The target is the cell fate regulator YlbF from Anaerobranca, a member of the YheA/YmcA/DUF963 family.

Target sequence: MNIYDKAYELAKSLKELPEYKEYQRLAEIIKKDSNTLEILLDFRKKNYEIQKMQLAGKTVDPKKIEEGKKLYEIIKLNKYANDFLAMEYRLGKIILDLQRILGESIKMEFPVEDITH

Starting binder, a nanobody: QVQLQESGGGTVQPGGSLKLSCSAAPELTLRGYVIGWFRQAPGQEREFVAGIDWSGGGTYYADSVKGRFTISRDNAMNAVYLQMNSVKAEDTAVYYCAAAKFGFQIKIAEFYDYWGQGTQVTVSS

This is the structural model for those sequences.
Amino acid sequence: MNIYDKAYELAKSLKELPEYKEYQRLAEIIKKDSNTLEILLDFRKKNYEIQKMQLAGKTVDPKKIEEGKKLYEIIKLNKYANDFLAMEYRLGKIILDLQRILGESIKMEFPVEDITH
Amino acid sequence: QVQLQESGGGTVQPGGSLKLSCSAAPELTLRGYVIGWFRQAPGQEREFVAGIDWSGGGTYYADSVKGRFTISRDNAMNAVYLQMNSVKAEDTAVYYCAAAKFGFQIKIAEFYDYWGQGTQVTVSS
Repeated sequence: MNIYDKAYELAKSLKELPEYKEYQRLAEIIKKDSNTLEILLDFRKKNYEIQKMQLAGKTVDPKKIEEGKKLYEIIKLNKYANDFLAMEYRLGKIILDLQRILGESIKMEFPVEDITH
Repeated sequence: QVQLQESGGGTVQPGGSLKLSCSAAPELTLRGYVIGWFRQAPGQEREFVAGIDWSGGGTYYADSVKGRFTISRDNAMNAVYLQMNSVKAEDTAVYYCAAAKFGFQIKIAEFYDYWGQGTQVTVSS
């Protein structure tokens, strides 16, 4: 079995994950609820802004933290939004773990200083 | 009422070691949660110490403890541990464990849903 056959088997296994199936089911529900979708998108934007300040080594503006917390509290009260974010988070961690496993499996000596992966 | 409980605090000499435990009541299964340790010294703001994701593969540390502290989880025991090695006077604080469903902002206390009552760690000669 060649490397691409194994990759397709992995992809098939990913599609069978309970996390992925639940994510897709919840996504269809949320698409029909524009208010819930808007709150989720606002939360993602706020979370990205906070993360960006942290990566730049800056003290995060307390107003940004409070805004993010308010959106997070609203999401926790909406079962579909809360469950959707939980599945999205778990899937994201699974994908990152797979990327780490693959990245650690081989070492490419020459390009690391000159090429951004 | 309190769903998380820290244990293992106490007095330790500089350079010594201490292991903190975070456990949960049976109603709260820590498997599936991001767990963070925070600490607060008198007159200081609560600060992030270490965090571990729900899978156990991702661990995060404040720069001040990196290389000295190790976070781990034991889902069978429904517990998370903080191994504190080479402790310094600056490590003196009340240590809190916290749990969240999401790790979007692991280092920010406001995004954690459940908190323990805290355990005192004192580093002194």

No binding effect described here has been measured; structures and outcomes alike are computed predictions. Residues are numbered sequentially along each chain as shown, not by an antibody scheme.

Problem: Can histidine in place of Phe111 be regarded as beneficial for engagement of the target? Phe111 sits in CDR3, the nanobody's third binding loop. The starting design is the best design so far, but its model gives no dependable placement on the target, so what Phe111 touches cannot be stated.

Solution: No, it is predicted to be detrimental, and the starting design stays the best so far. The histidine version has no dependable placement either, so the contacts cannot explain the result. Histidine is smaller and more polar than phenylalanine, and a loss of greasy aromatic surface may be what hurts.

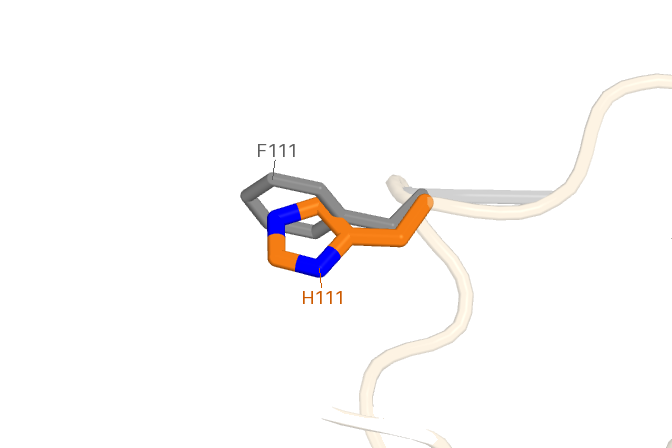
Close-up of histidine in place of Phe111, with the old side chain gray, the new one orange and target residues in blue, though none lies close enough to be drawn. The close-ups each come from a single predicted structure, whose polar contacts are dashed; the text counts only contacts that most of the models share.

Problem: Would you expect threonine in place of Ile108 to help this binder engage the target? Ile108 is also in CDR3. Its partners in the best design so far are unknown, again because the predicted placement is unreliable.

Solution: No, it should hinder engagement, according to the prediction. The substitution is not kept. The new model is no more certain than the old one, so no contact can be named as lost. Threonine is smaller than isoleucine and carries a polar hydroxyl, which suggests that this position prefers a larger, fully greasy side chain.

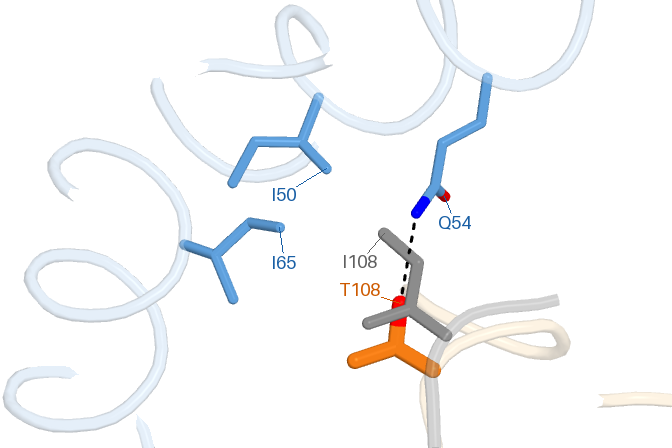
Close-up of threonine in place of Ile108, with the target's Ile50, Gln54 and Ile65 drawn.

Problem: Can you tell me whether isoleucine in place of Val34 improves or worsens binding to the target? Val34 belongs to CDR1, the first binding loop. The model of the best design so far does not reliably show what it meets.

Solution: Worsens it, by prediction, and valine stays. Both side chains are greasy and branched, and isoleucine is larger by just one carbon. The extra bulk may fit poorly, but with no trustworthy placement before or after, that is only a guess.

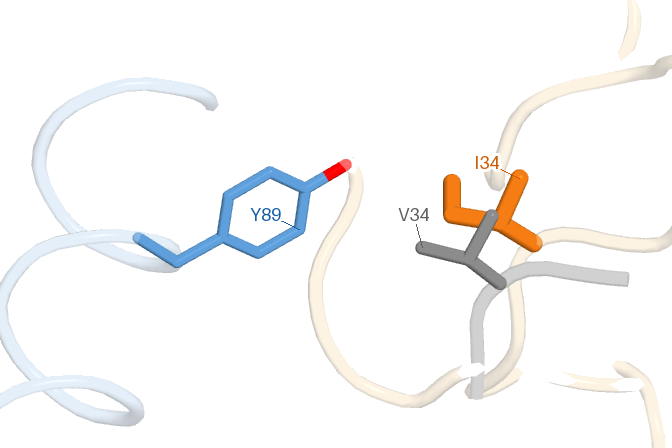
Close-up of isoleucine in place of Val34, with the target's Tyr89 drawn.

Problem: I'm planning to introduce lysine in place of Phe104, in CDR3. What happens to binding? The contacts of Phe104 in the best design so far are still unresolved.

Solution: Binding is predicted to decrease, so the best design so far keeps its phenylalanine. The lysine version also lacks a dependable placement. The substitution trades a flat, greasy ring for a flexible chain with a positive charge; losing the aromatic surface is a plausible reason for the decline, though the models cannot show it.

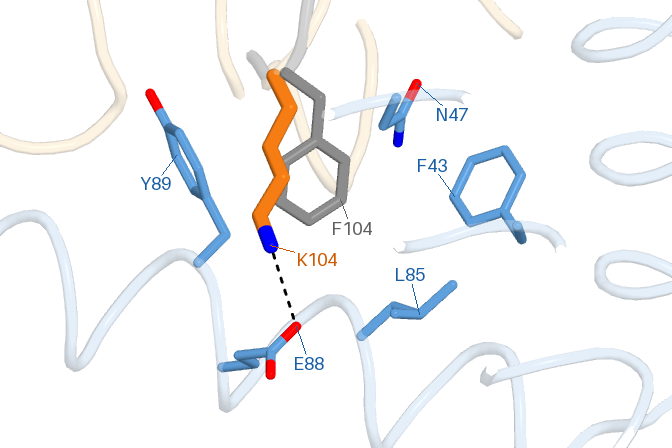
Close-up of lysine in place of Phe104, with the target's Phe43, Asn47, Leu85, Glu88 and Tyr89 drawn.

Problem: Can tyrosine in place of Gly103 be regarded as beneficial for engagement of the target? Gly103 is a CDR3 residue with no side chain beyond a hydrogen, and its surroundings in the best design so far are not reliably modelled.

Solution: No, the prediction is that it is detrimental, and glycine remains. No firm contacts appear for the new tyrosine. A large ring where there was almost nothing may crowd the loop or restrict its flexibility, but the models do not settle which, if either, is at work.

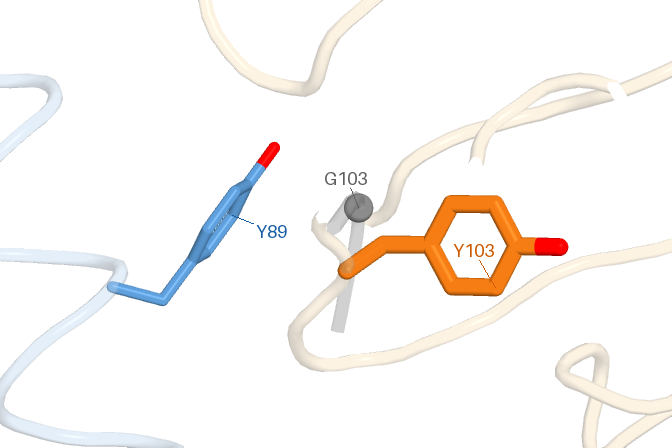
Close-up of tyrosine in place of Gly103, with the target's Tyr89 drawn.

Problem: Would you expect arginine in place of Gly103 to help this binder engage the target? This step returns to the same CDR3 glycine, whose neighbors in the best design so far remain uncertain.

Solution: No, it should hinder engagement, on the model's evidence. The design goes forward without it. Arginine is long and charged where tyrosine is aromatic, yet both are predicted to do worse than glycine. What they share is size, so bulk is the likelier problem, although no reliable contacts are available to confirm it.

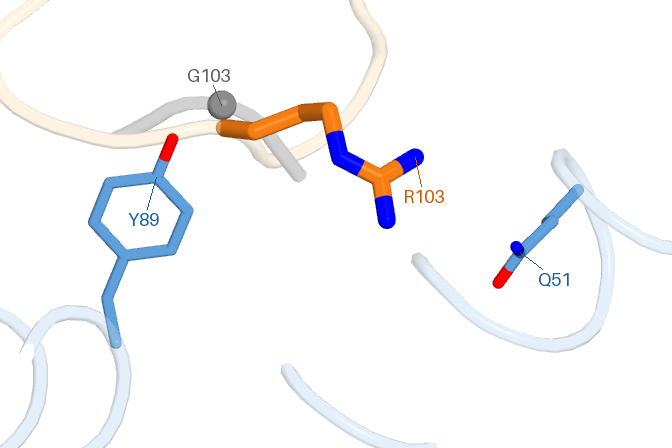
Close-up of arginine in place of Gly103, with the target's Gln51 and Tyr89 drawn.

Problem: Can you tell me whether arginine in place of Gln105 improves or worsens binding to the target? Gln105 is a polar, uncharged CDR3 residue, and the best design so far gives no firm account of its contacts.

Solution: Worsens it, as far as the prediction goes, and glutamine is retained. The new model is equally unsure of its placement, so the contacts offer no explanation. Arginine is longer and brings a positive charge; either feature could be unwelcome here.

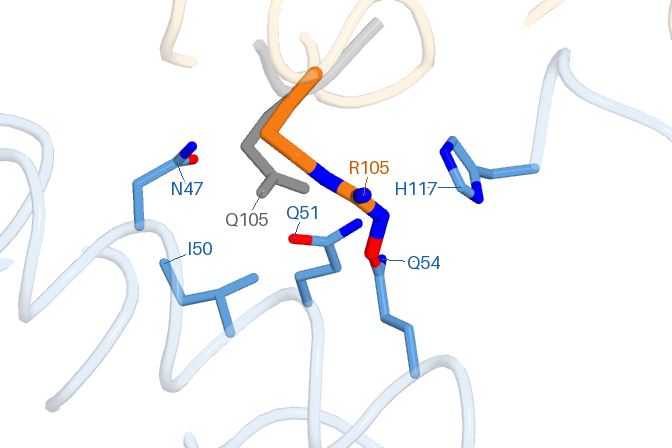
Close-up of arginine in place of Gln105, with the target's Asn47, Ile50, Gln51, Gln54 and His117 drawn.

Problem: I'm planning to introduce tyrosine in place of Phe102, in CDR3. What happens to binding? The best design so far does not reveal what Phe102 touches. The substitution keeps the aromatic ring and adds a hydroxyl.

Solution: Binding is predicted to increase, and this version becomes the best design so far. It also has a placement clear enough to read. Tyr102 lies against the target's Phe43, Tyr72, Asn82, Leu85, Ala86 and Tyr89, and it hydrogen-bonds to Asn82. The likely benefit is the hydroxyl, which lets the residue form a polar contact while its ring still covers greasy surface.

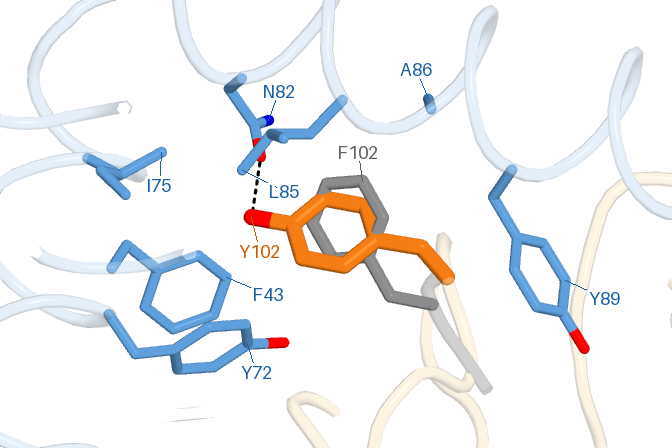
Close-up of tyrosine in place of Phe102, with the target's Phe43, Tyr72, Ile75, Asn82, Leu85, Ala86 and Tyr89 drawn.

Problem: Can isoleucine in place of Phe104 be regarded as beneficial for engagement of the target? In the best design so far, Phe104 now has readable contacts: its side chain rests on the target's Phe43, Leu85 and Tyr89, and its backbone hydrogen-bonds to the target's Gln51.

Solution: No, it is predicted to be detrimental, so Phe104 stays. With isoleucine, the model loses its dependable placement and no contacts can be read. Isoleucine is greasy but not aromatic, so greasiness alone seems not to be enough beside Phe43 and Tyr89.

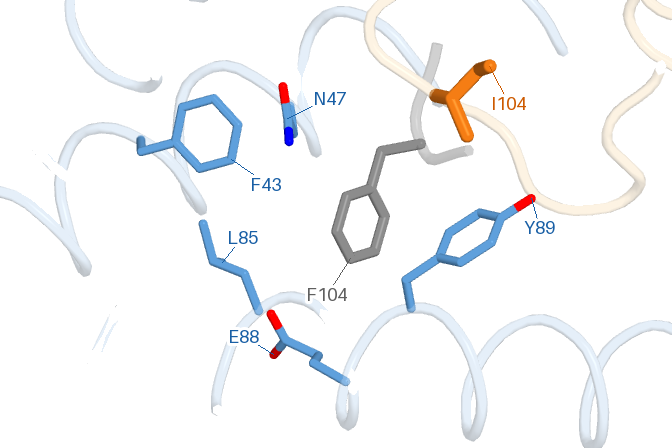
Close-up of isoleucine in place of Phe104, with the target's Phe43, Asn47, Leu85, Glu88 and Tyr89 drawn.

Problem: Would you expect leucine in place of Tyr102 to help this binder engage the target? In the best design so far, Tyr102 covers the target's Phe43, Tyr72, Asn82, Leu85, Ala86 and Tyr89 and hydrogen-bonds to Asn82.

Solution: No, the models say it should hinder engagement. Tyrosine is kept. The leucine version has no placement worth trusting. Leucine can fill greasy space but has neither a ring nor a hydroxyl, so it probably cannot replace both parts of tyrosine's role.

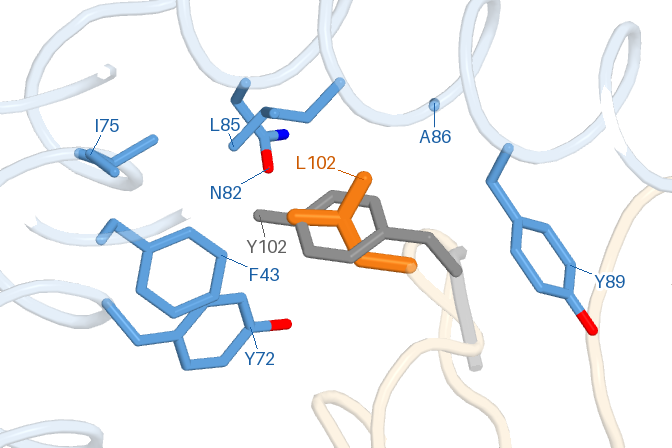
Close-up of leucine in place of Tyr102, with the target's Phe43, Tyr72, Ile75, Asn82, Leu85, Ala86 and Tyr89 drawn.

Problem: Can you tell me whether alanine in place of Asp53 improves or worsens binding to the target? Asp53 is in CDR2, the second binding loop. In the best design so far it lies against the target's Lys93 and forms a salt bridge with it.

Solution: Worsens it, and by a large margin in the prediction; Asp53 remains. No contacts can be read reliably afterwards. Alanine has no charge, so it cannot pair with Lys93, and the loss of that salt bridge is the likely reason.

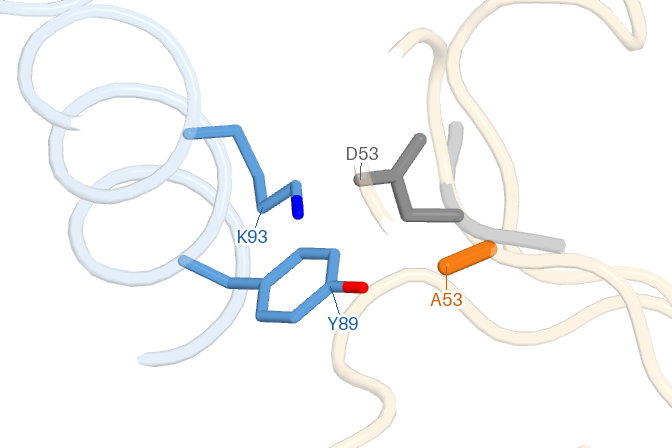
Close-up of alanine in place of Asp53, with the target's Tyr89 and Lys93 drawn.

Problem: I'm planning to introduce serine in place of Gly103. What happens to binding? In the best design so far, this CDR3 glycine only just reaches the target's Tyr89.

Solution: Binding stays put, or nearly so, in the prediction, and the best design so far keeps glycine. Ser103 makes the same marginal contact with Tyr89. Elsewhere, Tyr102 no longer rests on the target's Phe43, and the backbone of Phe104 loses its hydrogen bond to Gln51. Those losses do not show up as a worse outcome, and the contacts do not explain why. Serine is small, which may be why it is tolerated where tyrosine and arginine are not.

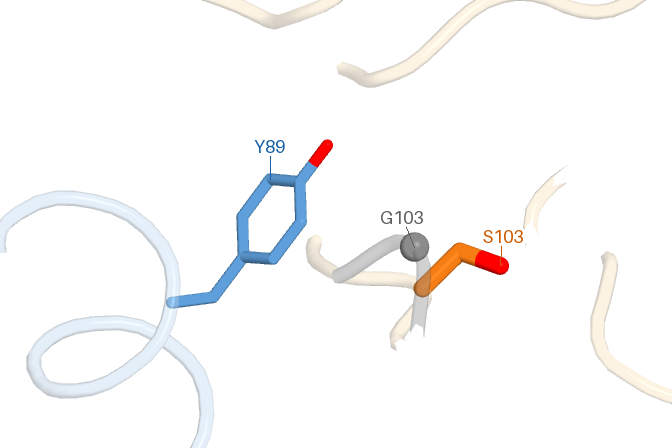
Close-up of serine in place of Gly103, with the target's Tyr89 drawn.

Problem: Can lysine in place of Tyr102 be regarded as beneficial for engagement of the target? As before, Tyr102 in the best design so far lies among the target's Phe43, Tyr72, Asn82, Leu85, Ala86 and Tyr89, with a hydrogen bond to Asn82.

Solution: No, it is predicted to be strongly detrimental, and Tyr102 stays. The lysine version has no reliable placement. Lysine lacks the ring and puts a positive charge into a largely greasy, aromatic setting, which probably suits it badly.

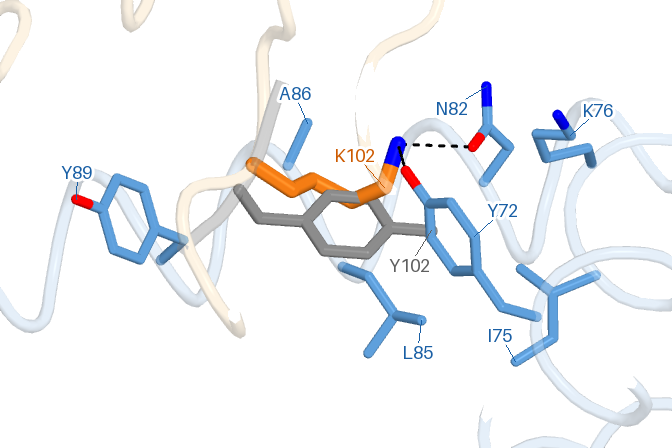
Close-up of lysine in place of Tyr102, with the target's Tyr72, Ile75, Lys76, Asn82, Leu85, Ala86 and Tyr89 drawn.

Problem: Would you expect phenylalanine in place of Gly32 to help this binder engage the target? Gly32 is in CDR1, and in the best design so far its backbone hydrogen-bonds to the target's Arg90.

Solution: No, engagement seems unaffected in the prediction, and glycine is kept. Phe32 rests against Arg90, but the backbone hydrogen bond is no longer seen. One kind of contact with the same target residue appears to have been exchanged for another, which may be why the outcome hardly moves.

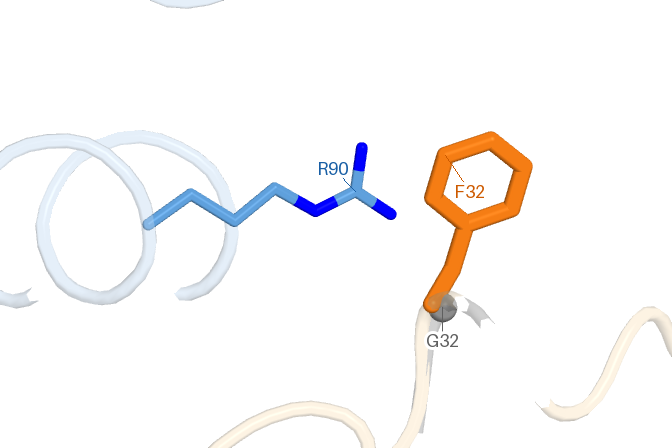
Close-up of phenylalanine in place of Gly32, with the target's Arg90 drawn.

Problem: Can you tell me whether glycine in place of Gln105 improves or worsens binding to the target? In the best design so far, the side chain of Gln105 hydrogen-bonds to the backbone of the target's Asn47 and lies against Ile50.

Solution: Worsens it, with a large predicted drop, so the glutamine stays. The placement becomes unreliable. Glycine has no side chain with which to make either contact, and that absence is the probable cause.

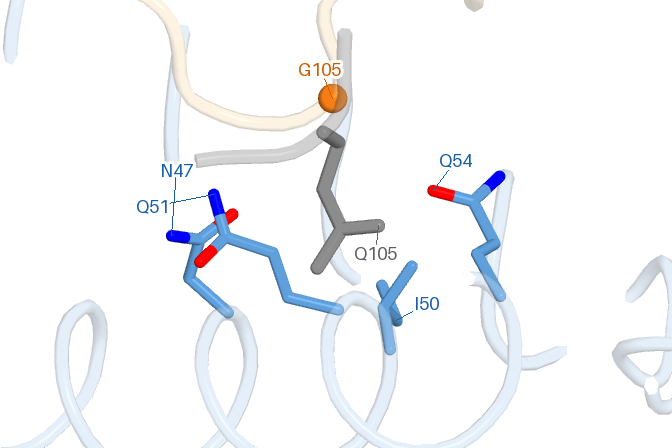
Close-up of glycine in place of Gln105, with the target's Asn47, Ile50, Gln51 and Gln54 drawn.

Problem: I'm planning to introduce leucine in place of Gln105. What happens to binding? The starting point is the same: a side-chain hydrogen bond to the backbone of the target's Asn47, and contact with Ile50.

Solution: Binding is predicted to increase, and by a large margin. This version, which also carries Tyr102, becomes the best design so far. Leu105 gives up the hydrogen bond but lies against both Asn47 and Ile50. A greasy side chain suits Ile50 well, and that gain probably outweighs the lost polar contact.

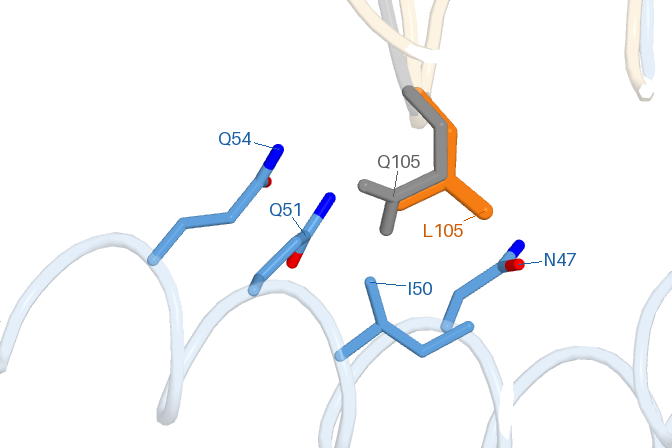
Close-up of leucine in place of Gln105, with the target's Asn47, Ile50, Gln51 and Gln54 drawn.

Problem: Can leucine in place of Phe104 be regarded as beneficial for engagement of the target? In the best design so far, Phe104 rests on the target's Leu85 and Tyr89, and its backbone hydrogen-bonds to Gln51.

Solution: No, the prediction is that it is severely detrimental, and phenylalanine stays. Leu104 just grazes the target's Asn47 and Gln51, and the contacts with Leu85 and Tyr89 are gone. Like isoleucine before it, leucine is greasy without being aromatic, so the ring itself seems to matter here.

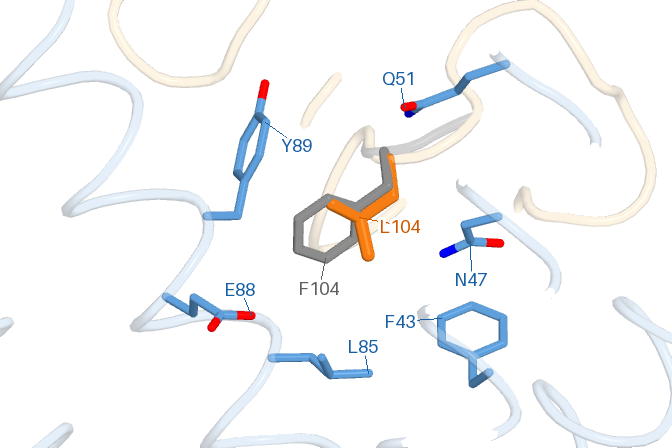
Close-up of leucine in place of Phe104, with the target's Phe43, Asn47, Gln51, Leu85, Glu88 and Tyr89 drawn.

The overall best is therefore the starting design with two substitutions, tyrosine in place of Phe102 and leucine in place of Gln105. It is predicted to bind far better than the start, though its modelled interface earns only moderate confidence.

Final binder: QVQLQESGGGTVQPGGSLKLSCSAAPELTLRGYVIGWFRQAPGQEREFVAGIDWSGGGTYYADSVKGRFTISRDNAMNAVYLQMNSVKAEDTAVYYCAAAKYGFLIKIAEFYDYWGQGTQVTVSS

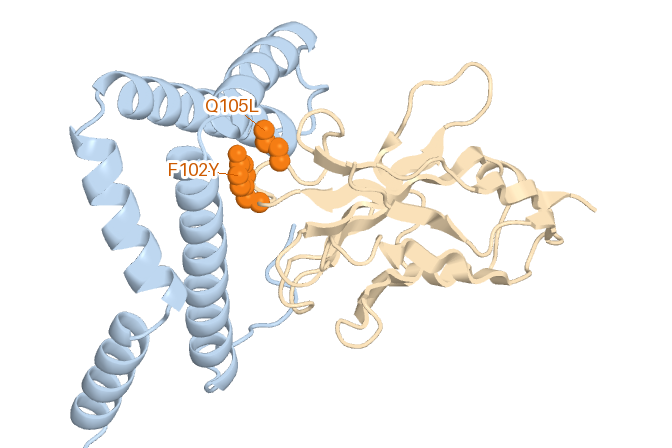
The whole final complex, with the target pale blue, the binder pale orange and the side chains that differ from the start shown as orange spheres.

What does this target want from a binder? The predictions favor a CDR3 that presents aromatic and greasy side chains to the helical surface around the target's Phe43, Asn47, Ile50, Tyr72, Leu85 and Tyr89. Position 102 favors tyrosine, whose ring and hydroxyl both seem useful: phenylalanine, leucine and lysine all fare worse. Position 104 favors phenylalanine over lysine, isoleucine and leucine. Position 105 favors leucine, with glutamine a distant second and arginine and glycine worse still.

Position 103 is best kept small, since glycine and serine come out alike while tyrosine and arginine do worse. In CDR1, position 32 accepts glycine or phenylalanine. Val34, Ile108 and Phe111 are each predicted to beat the one alternative tried, and in the final model they meet Tyr89, Ile65 and a patch including Phe43 and Tyr72. Those comparisons rest on models without a dependable placement, so they teach less.

Charge helps where it has a partner. Asp53 is favored over alanine, probably for its pairing with the target's Lys93, although that contact is absent from the final model. There, Asp113 forms a salt bridge with Lys76, and Trp54 and Tyr60 both meet Lys93; none of these three was varied. What the predictions advise against is a positive charge anywhere from 102 to 105, bulk at 103, and a non-aromatic residue at 102 or 104.